# Minibinder variants against protein S100

Target, protein S100: METPLEKALTTMVTTFHKYSGREGSKLTLSRKELKELIKEELHLGEMKENSIDHLMRSLDKNSDQEIDFKEYSVFLSTLCMAYNDFFLEDSK

Starting binder: SEPLLSEKKLRGRFERLVASFERLARALEAMPASSLDEADVMVMALGYFVRFQATVRMAAPKHRRIVERYGRRFDRAEDRILRKLREIAAQ

Predicted complex (target, then binder):
Amino acid sequence: METPLEKALTTMVTTFHKYSGREGSKLTLSRKELKELIKEELHLGEMKENSIDHLMRSLDKNSDQEIDFKEYSVFLSTLCMAYNDFFLEDSK
Amino acid sequence: SEPLLSEKKLRGRFERLVASFERLARALEAMPASSLDEADVMVMALGYFVRFQATVRMAAPKHRRIVERYGRRFDRAEDRILRKLREIAAQ
Repeated sequence: METPLEKALTTMVTTFHKYSGREGSKLTLSRKELKELIKEELHLGEMKENSIDHLMRSLDKNSDQEIDFKEYSVFLSTLCMAYNDFFLEDSK
Repeated sequence: SEPLLSEKKLRGRFERLVASFERLARALEAMPASSLDEADVMVMALGYFVRFQATVRMAAPKHRRIVERYGRRFDRAEDRILRKLREIAAQ
């Protein structure tokens, strides 16, 4: 029986492949696929297109303009840390 | 069953968050682009986007104008940070 945490991890993986499989390399997210993922899955709707461009540049450590699964995982961890800060009511 | 904030609590949370984001923009503007890392700036900014959206979700529909006013301030602070990010990227 899959636990809720296991389901969350599985969802992270299947979400990556849902978007990376659309065009180009199926093992990476293109700029277009990352924008689609953010808009459809993460509800960061106030984030401007130029902010997404800089986000992609910051995640793309090997400068190939694609985001591999490792870089995507780091991005998700960063989001988790932001949600944790919100959960703790911004006590910093 | 999802808790929505009173008008007073909503304004308080938005003000603390947006004012903090505006302070970040000001601090970044005061620093040379050569002293900054694009990824570090984006990590800082990303936290504000997450928290802003989470705060919007706690707003009752009747407080739409409050959300819109803070949204405009947030949006302008984002523009300031984007200008700095372009300077960093141009190096």

All structures and binding outcomes here are computed predictions, and none has been measured in an experiment.

## The target loop around Leu44 and Lys48

With leucine in place of the binder's Asp75, predicted binding is essentially unchanged. Aspartate lies against target Lys48, and leucine keeps that contact while also reaching target Glu46. The extra contact brings no clear benefit, so the starting design stays.

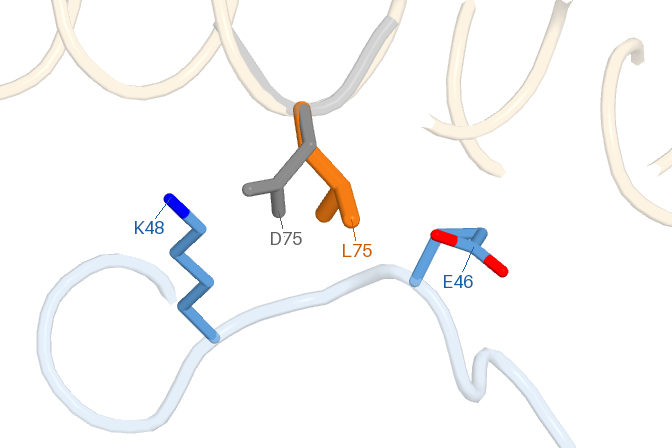
Leucine (orange) in place of binder Asp75 (gray), with target Glu46 and Lys48 in blue. In every panel, a dashed line is a polar contact in that particular model; the description keeps to bonds found in a majority of the models.

Arginine in place of Phe49, on the binder's second helix, improves the modelled interface greatly. Both side chains rest against target Leu44 and Met47, but arginine adds a hydrogen bond to the Leu44 backbone. Its long stem probably preserves the nonpolar contact while its tip satisfies an exposed carbonyl of the loop. This variant becomes the best design so far.

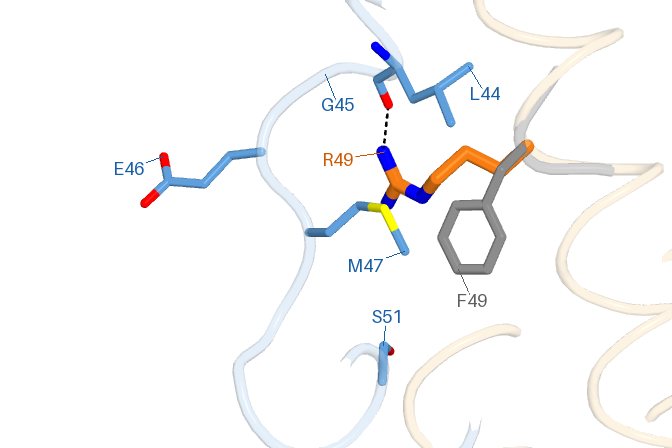
Arginine in place of binder Phe49, with target Leu44, Gly45, Glu46 and Met47.

The next variant has glutamine in place of the binder's Gly47 and asparagine in place of Gln53, and is predicted to bind more weakly. Gln47 gains a hydrogen bond to the backbone of target Thr78, but the shorter Asn53 only grazes the loop that glutamine lay against. Binder Arg49 also loses its hold on that loop, which may explain the setback. Neither change can be blamed alone, and both are dropped.

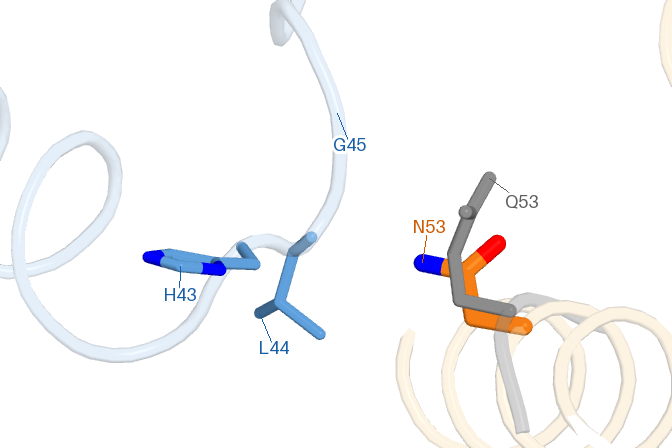
Asparagine in place of binder Gln53, with target His43, Leu44 and Gly45.

## The target helices around Thr78 and His54

Combining leucine in place of the binder's Glu2 with phenylalanine in place of Val43 makes the modelled interaction stronger. Glu2 has no steady partner, whereas Leu2 settles against target Phe86. Phe43 keeps valine's contact with target Thr78 and extends to Ser58 and Leu59. Both plausibly bury more nonpolar surface, though their contributions cannot be separated. The pair is carried forward.

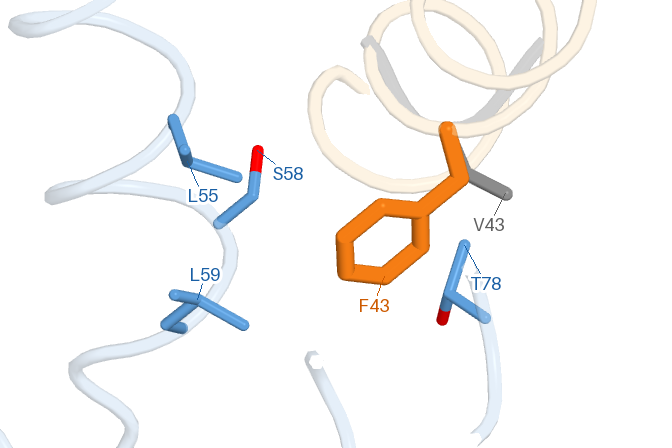
Phenylalanine in place of binder Val43, with target Leu55, Ser58, Leu59 and Thr78.

With serine in place of Leu85, on the binder's third helix, the modelled interface deteriorates. Leucine leans on target His54; serine still touches it and forms hydrogen bonds to both His54 and Arg57. Such bonds compete with water and may not repay the loss of leucine's nonpolar bulk. Leu85 stays.

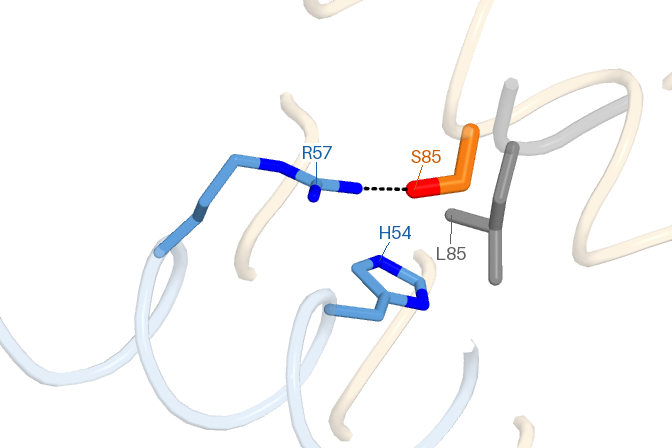
Serine in place of binder Leu85, with target His54 and Arg57.

A variant with aspartate in place of the binder's Arg86 is predicted to bind more tightly. Arginine only brushes target Asn50 and His54, while aspartate forms a hydrogen bond to His54. A short acceptor seems to suit this spot, even though binder Glu78 and Leu82 lose contact with target Lys48. Asp86 joins the best design so far.

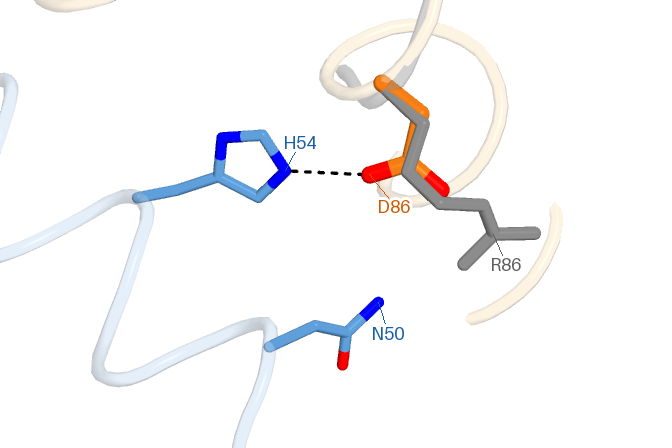
Aspartate in place of binder Arg86, with target Asn50 and His54.

## The target surface from Phe75 to Asp90

Methionine in place of Arg13, on the binder's first helix, leaves the modelled interaction about as strong as before. Arginine touches target Glu89 and forms a salt bridge with Asp90. Methionine lies against both and Phe86, while binder Lys9 picks up a bridge to Asp90, perhaps compensating. The change is not kept.

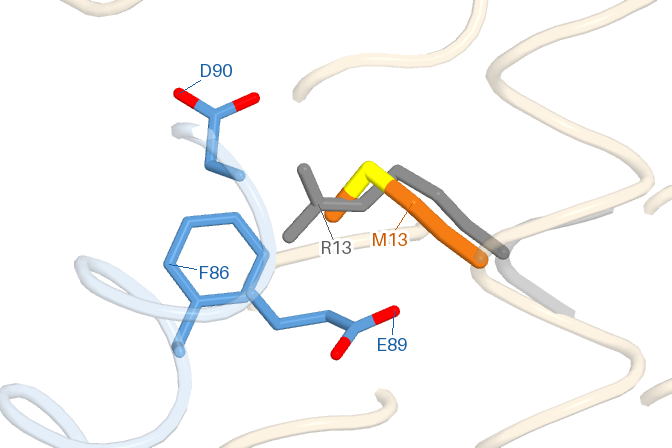
Methionine in place of binder Arg13, with target Phe86, Glu89 and Asp90.

With tyrosine in place of the binder's Leu46, the modelled interface deteriorates sharply. Leucine nestles against target Phe75 and Leu79. Tyrosine keeps Phe75 and reaches Leu44, Met47 and Leu55, but loses Leu79. Although it touches more residues, its larger ring and polar hydroxyl probably fit poorly in these hydrophobic surroundings. Leu46 is retained.

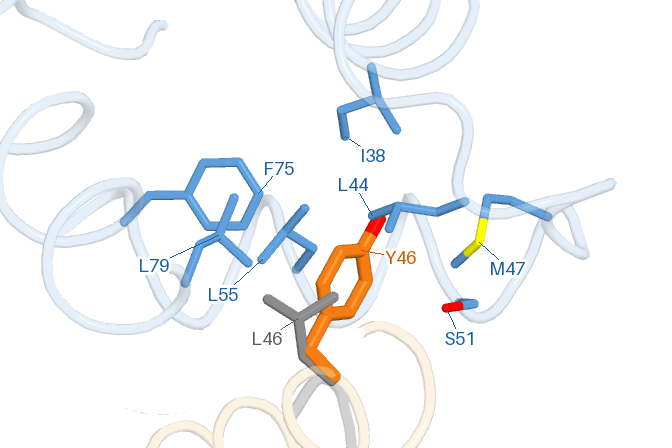
Tyrosine in place of binder Leu46, with target Leu44, Met47, Leu55, Phe75 and Leu79.

Lysine in place of the binder's Arg13 makes little difference to predicted binding. It preserves the salt bridge to target Asp90, adds one to Glu89 and touches Phe86, but binder Arg16 loses its own bridge to Glu89. This looks like an exchange of equivalent charge pairs, and Arg13 stays.

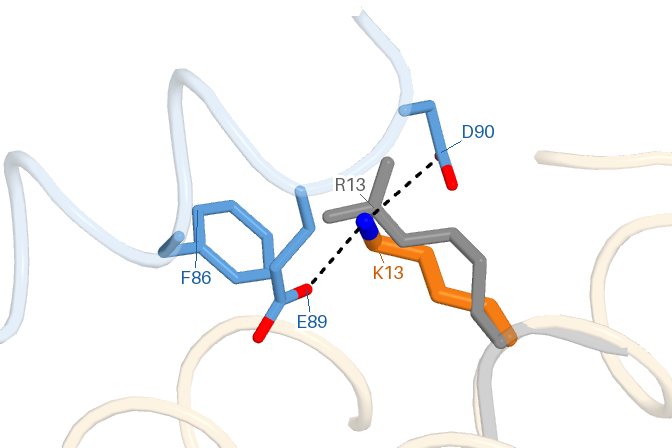
Lysine in place of binder Arg13, with target Phe86, Glu89 and Asp90.

## The target helix from Ser51 to Ser58

With tyrosine in place of the binder's Met42, the modelled interface holds steady. The ring covers target His54, Leu55 and Ser58, as methionine does, and tyrosine adds hydrogen bonds to Ser51. There appears to be room for an aromatic residue, but the new bonds bring no evident gain, so Met42 remains.

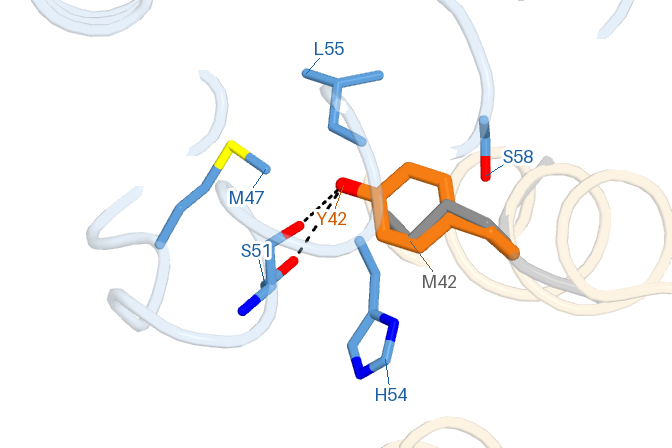
Tyrosine in place of binder Met42, with target Ser51, His54, Leu55 and Ser58.

Glutamine in place of the same Met42 weakens the modelled interaction. It also touches target His54, Leu55 and Ser58, so the contacts alone do not explain the result. Possibly a polar amide is costlier to bury beside Leu55 than methionine or a tyrosine ring. The change is set aside.

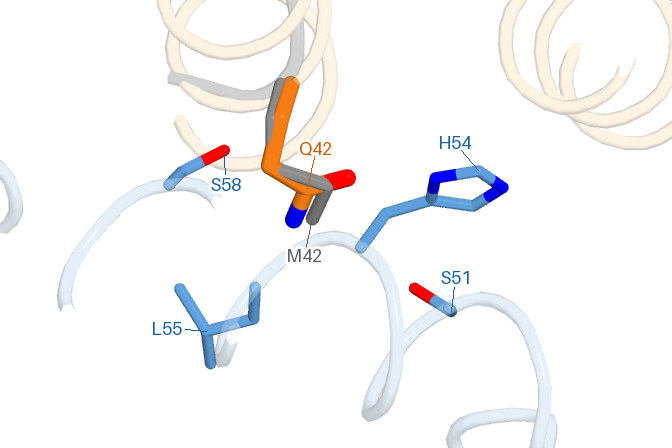
Glutamine in place of binder Met42, with target Ser51, His54, Leu55 and Ser58.

A variant with tryptophan in place of the binder's Glu38 is predicted to bind far more weakly. Glutamate makes a hydrogen bond to target His54 and a salt bridge with Arg57. Tryptophan lies against Arg57 and Ser58 but makes neither bond, suggesting that bulk cannot replace this polar pairing. Glu38 is kept.

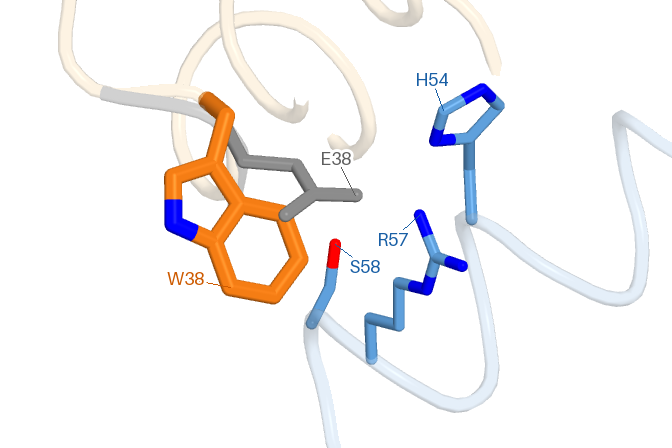
Tryptophan in place of binder Glu38, with target His54, Arg57 and Ser58.

## Contacts at target Asp90, His54 and Leu44

Glycine in place of the binder's Arg13 leaves predicted binding much the same. The contacts with target Glu89 and Asp90 disappear, and glycine finds no steady partner. This suggests that arginine's salt bridge contributes little, and the best design so far is unchanged.

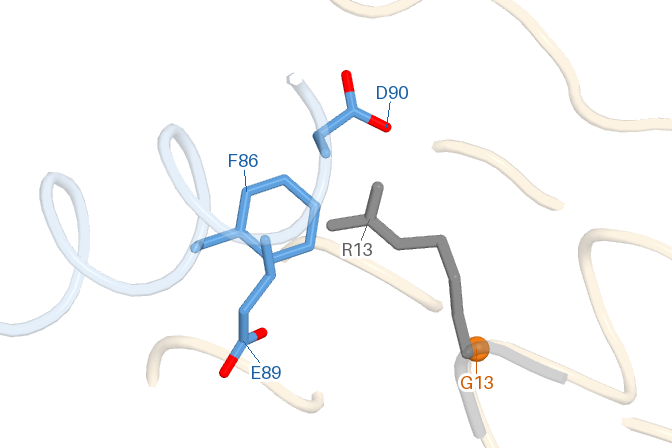
Glycine in place of binder Arg13, with target Phe86, Glu89 and Asp90.

With methionine in place of the binder's Leu85 and leucine in place of Asp86, the modelled interaction gets weaker. Both new residues touch target His54, but aspartate's hydrogen bond is gone, and binder Arg51 loses contact with target Asp85 and Phe86. The missing bond is a plausible cause, although neither change is tested alone. Both are discarded.

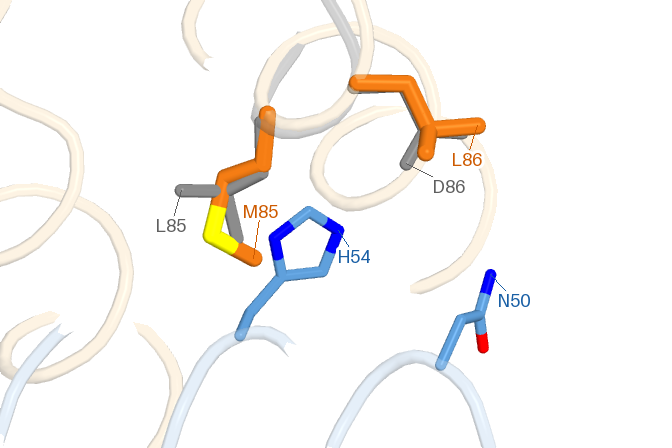
Methionine in place of binder Leu85 and leucine in place of Asp86, with target Asn50 and His54.

Pairing leucine in place of the binder's Arg49 with tyrosine in place of Leu85 makes the modelled interface deteriorate severely. Leu49 still touches target Leu44 but loses the backbone hydrogen bond and the Met47 contact. Tyr85 forms hydrogen bonds to target Ser58 and the His54 backbone, while binder Glu38 loses its bond to His54. Either site could be responsible, and neither change is carried forward.

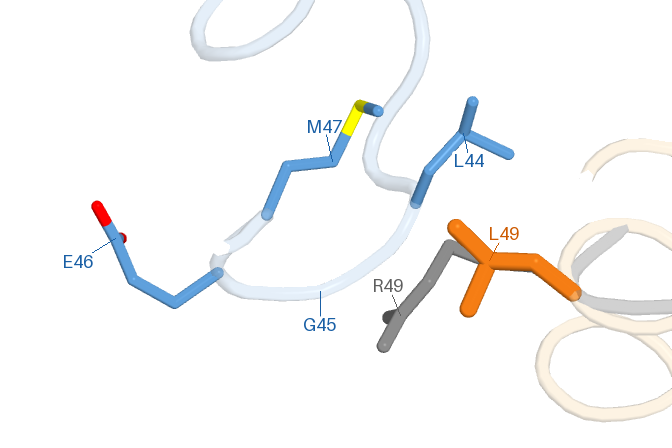
Leucine in place of binder Arg49, with target Leu44, Gly45, Glu46 and Met47.

Tryptophan in place of the binder's Arg13 has no clear effect on predicted binding. The ring spreads over target Phe86, Glu89 and Asp90, giving up the salt bridge. Like the other changes here, it suggests a position indifferent to size and charge, and Arg13 remains.

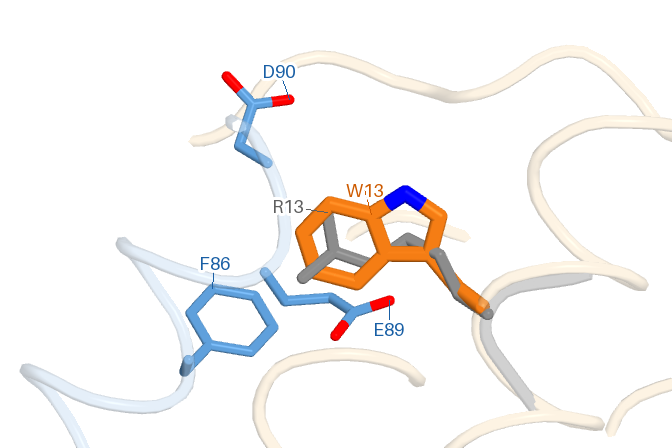
Tryptophan in place of binder Arg13, with target Phe86, Glu89 and Asp90.

With glutamate in place of Arg49, the binder is predicted to bind more weakly. Contact with target Leu44 survives, but the backbone hydrogen bond and the Met47 contact do not. Like phenylalanine and leucine, glutamate has no side-chain donor for a carbonyl, which may be why arginine is favored. The change is dropped.

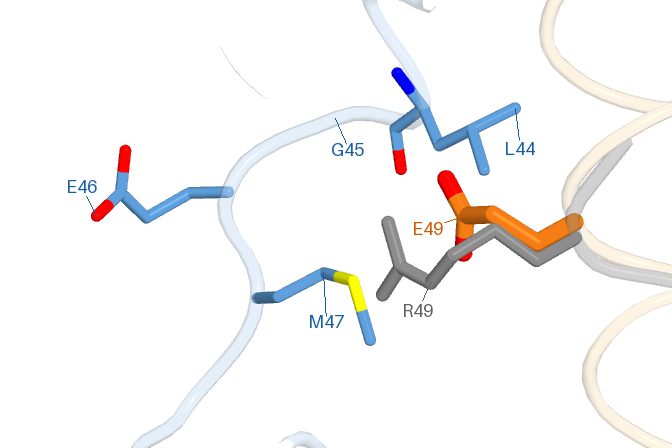
Glutamate in place of binder Arg49, with target Leu44, Gly45, Glu46 and Met47.

## The interface as a whole

The best design overall has leucine in place of Glu2, phenylalanine in place of Val43, arginine in place of Phe49 and aspartate in place of Arg86. It is predicted to bind far more tightly than the starting binder, and its interface is modelled with confidence.

Final binder: SLPLLSEKKLRGRFERLVASFERLARALEAMPASSLDEADVMFMALGYRVRFQATVRMAAPKHRRIVERYGRRFDRAEDRILRKLDEIAAQ

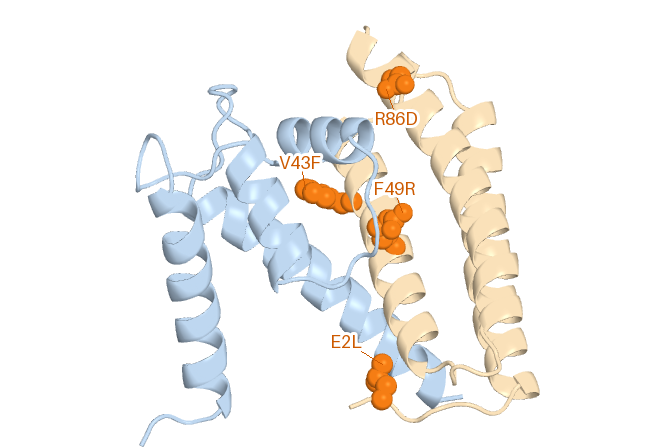
The final complex, with the target pale blue, the binder pale orange and side chains that differ from the start as orange spheres.

Against S100, the predictions favor a nonpolar face on the binder's second helix. Leu46 sits against target Phe75 and Leu79, where tyrosine is very costly. Position 42 accepts methionine or tyrosine but does less well with glutamine. Binder Phe43 and Leu2, which reach target Leu59 and Phe86 respectively, are favored as a pair. Binder Val50, Ala54 and Met58 extend the face over target Ala82, Tyr83 and Phe86, though no variant tests them.

Around that face, the predictions favor particular polar partners: arginine at binder position 49 for the backbone of target Leu44, glutamate at 38 for target His54 and Arg57, and aspartate at 86 for His54, with leucine beside it at 85. Binder position 13 tolerates every residue tried, and 75 takes aspartate or leucine. The modelled results argue against exchanging those polar partners for hydrophobic bulk, and against judging a change by added hydrogen bonds alone, since several variants gain them without any predicted benefit.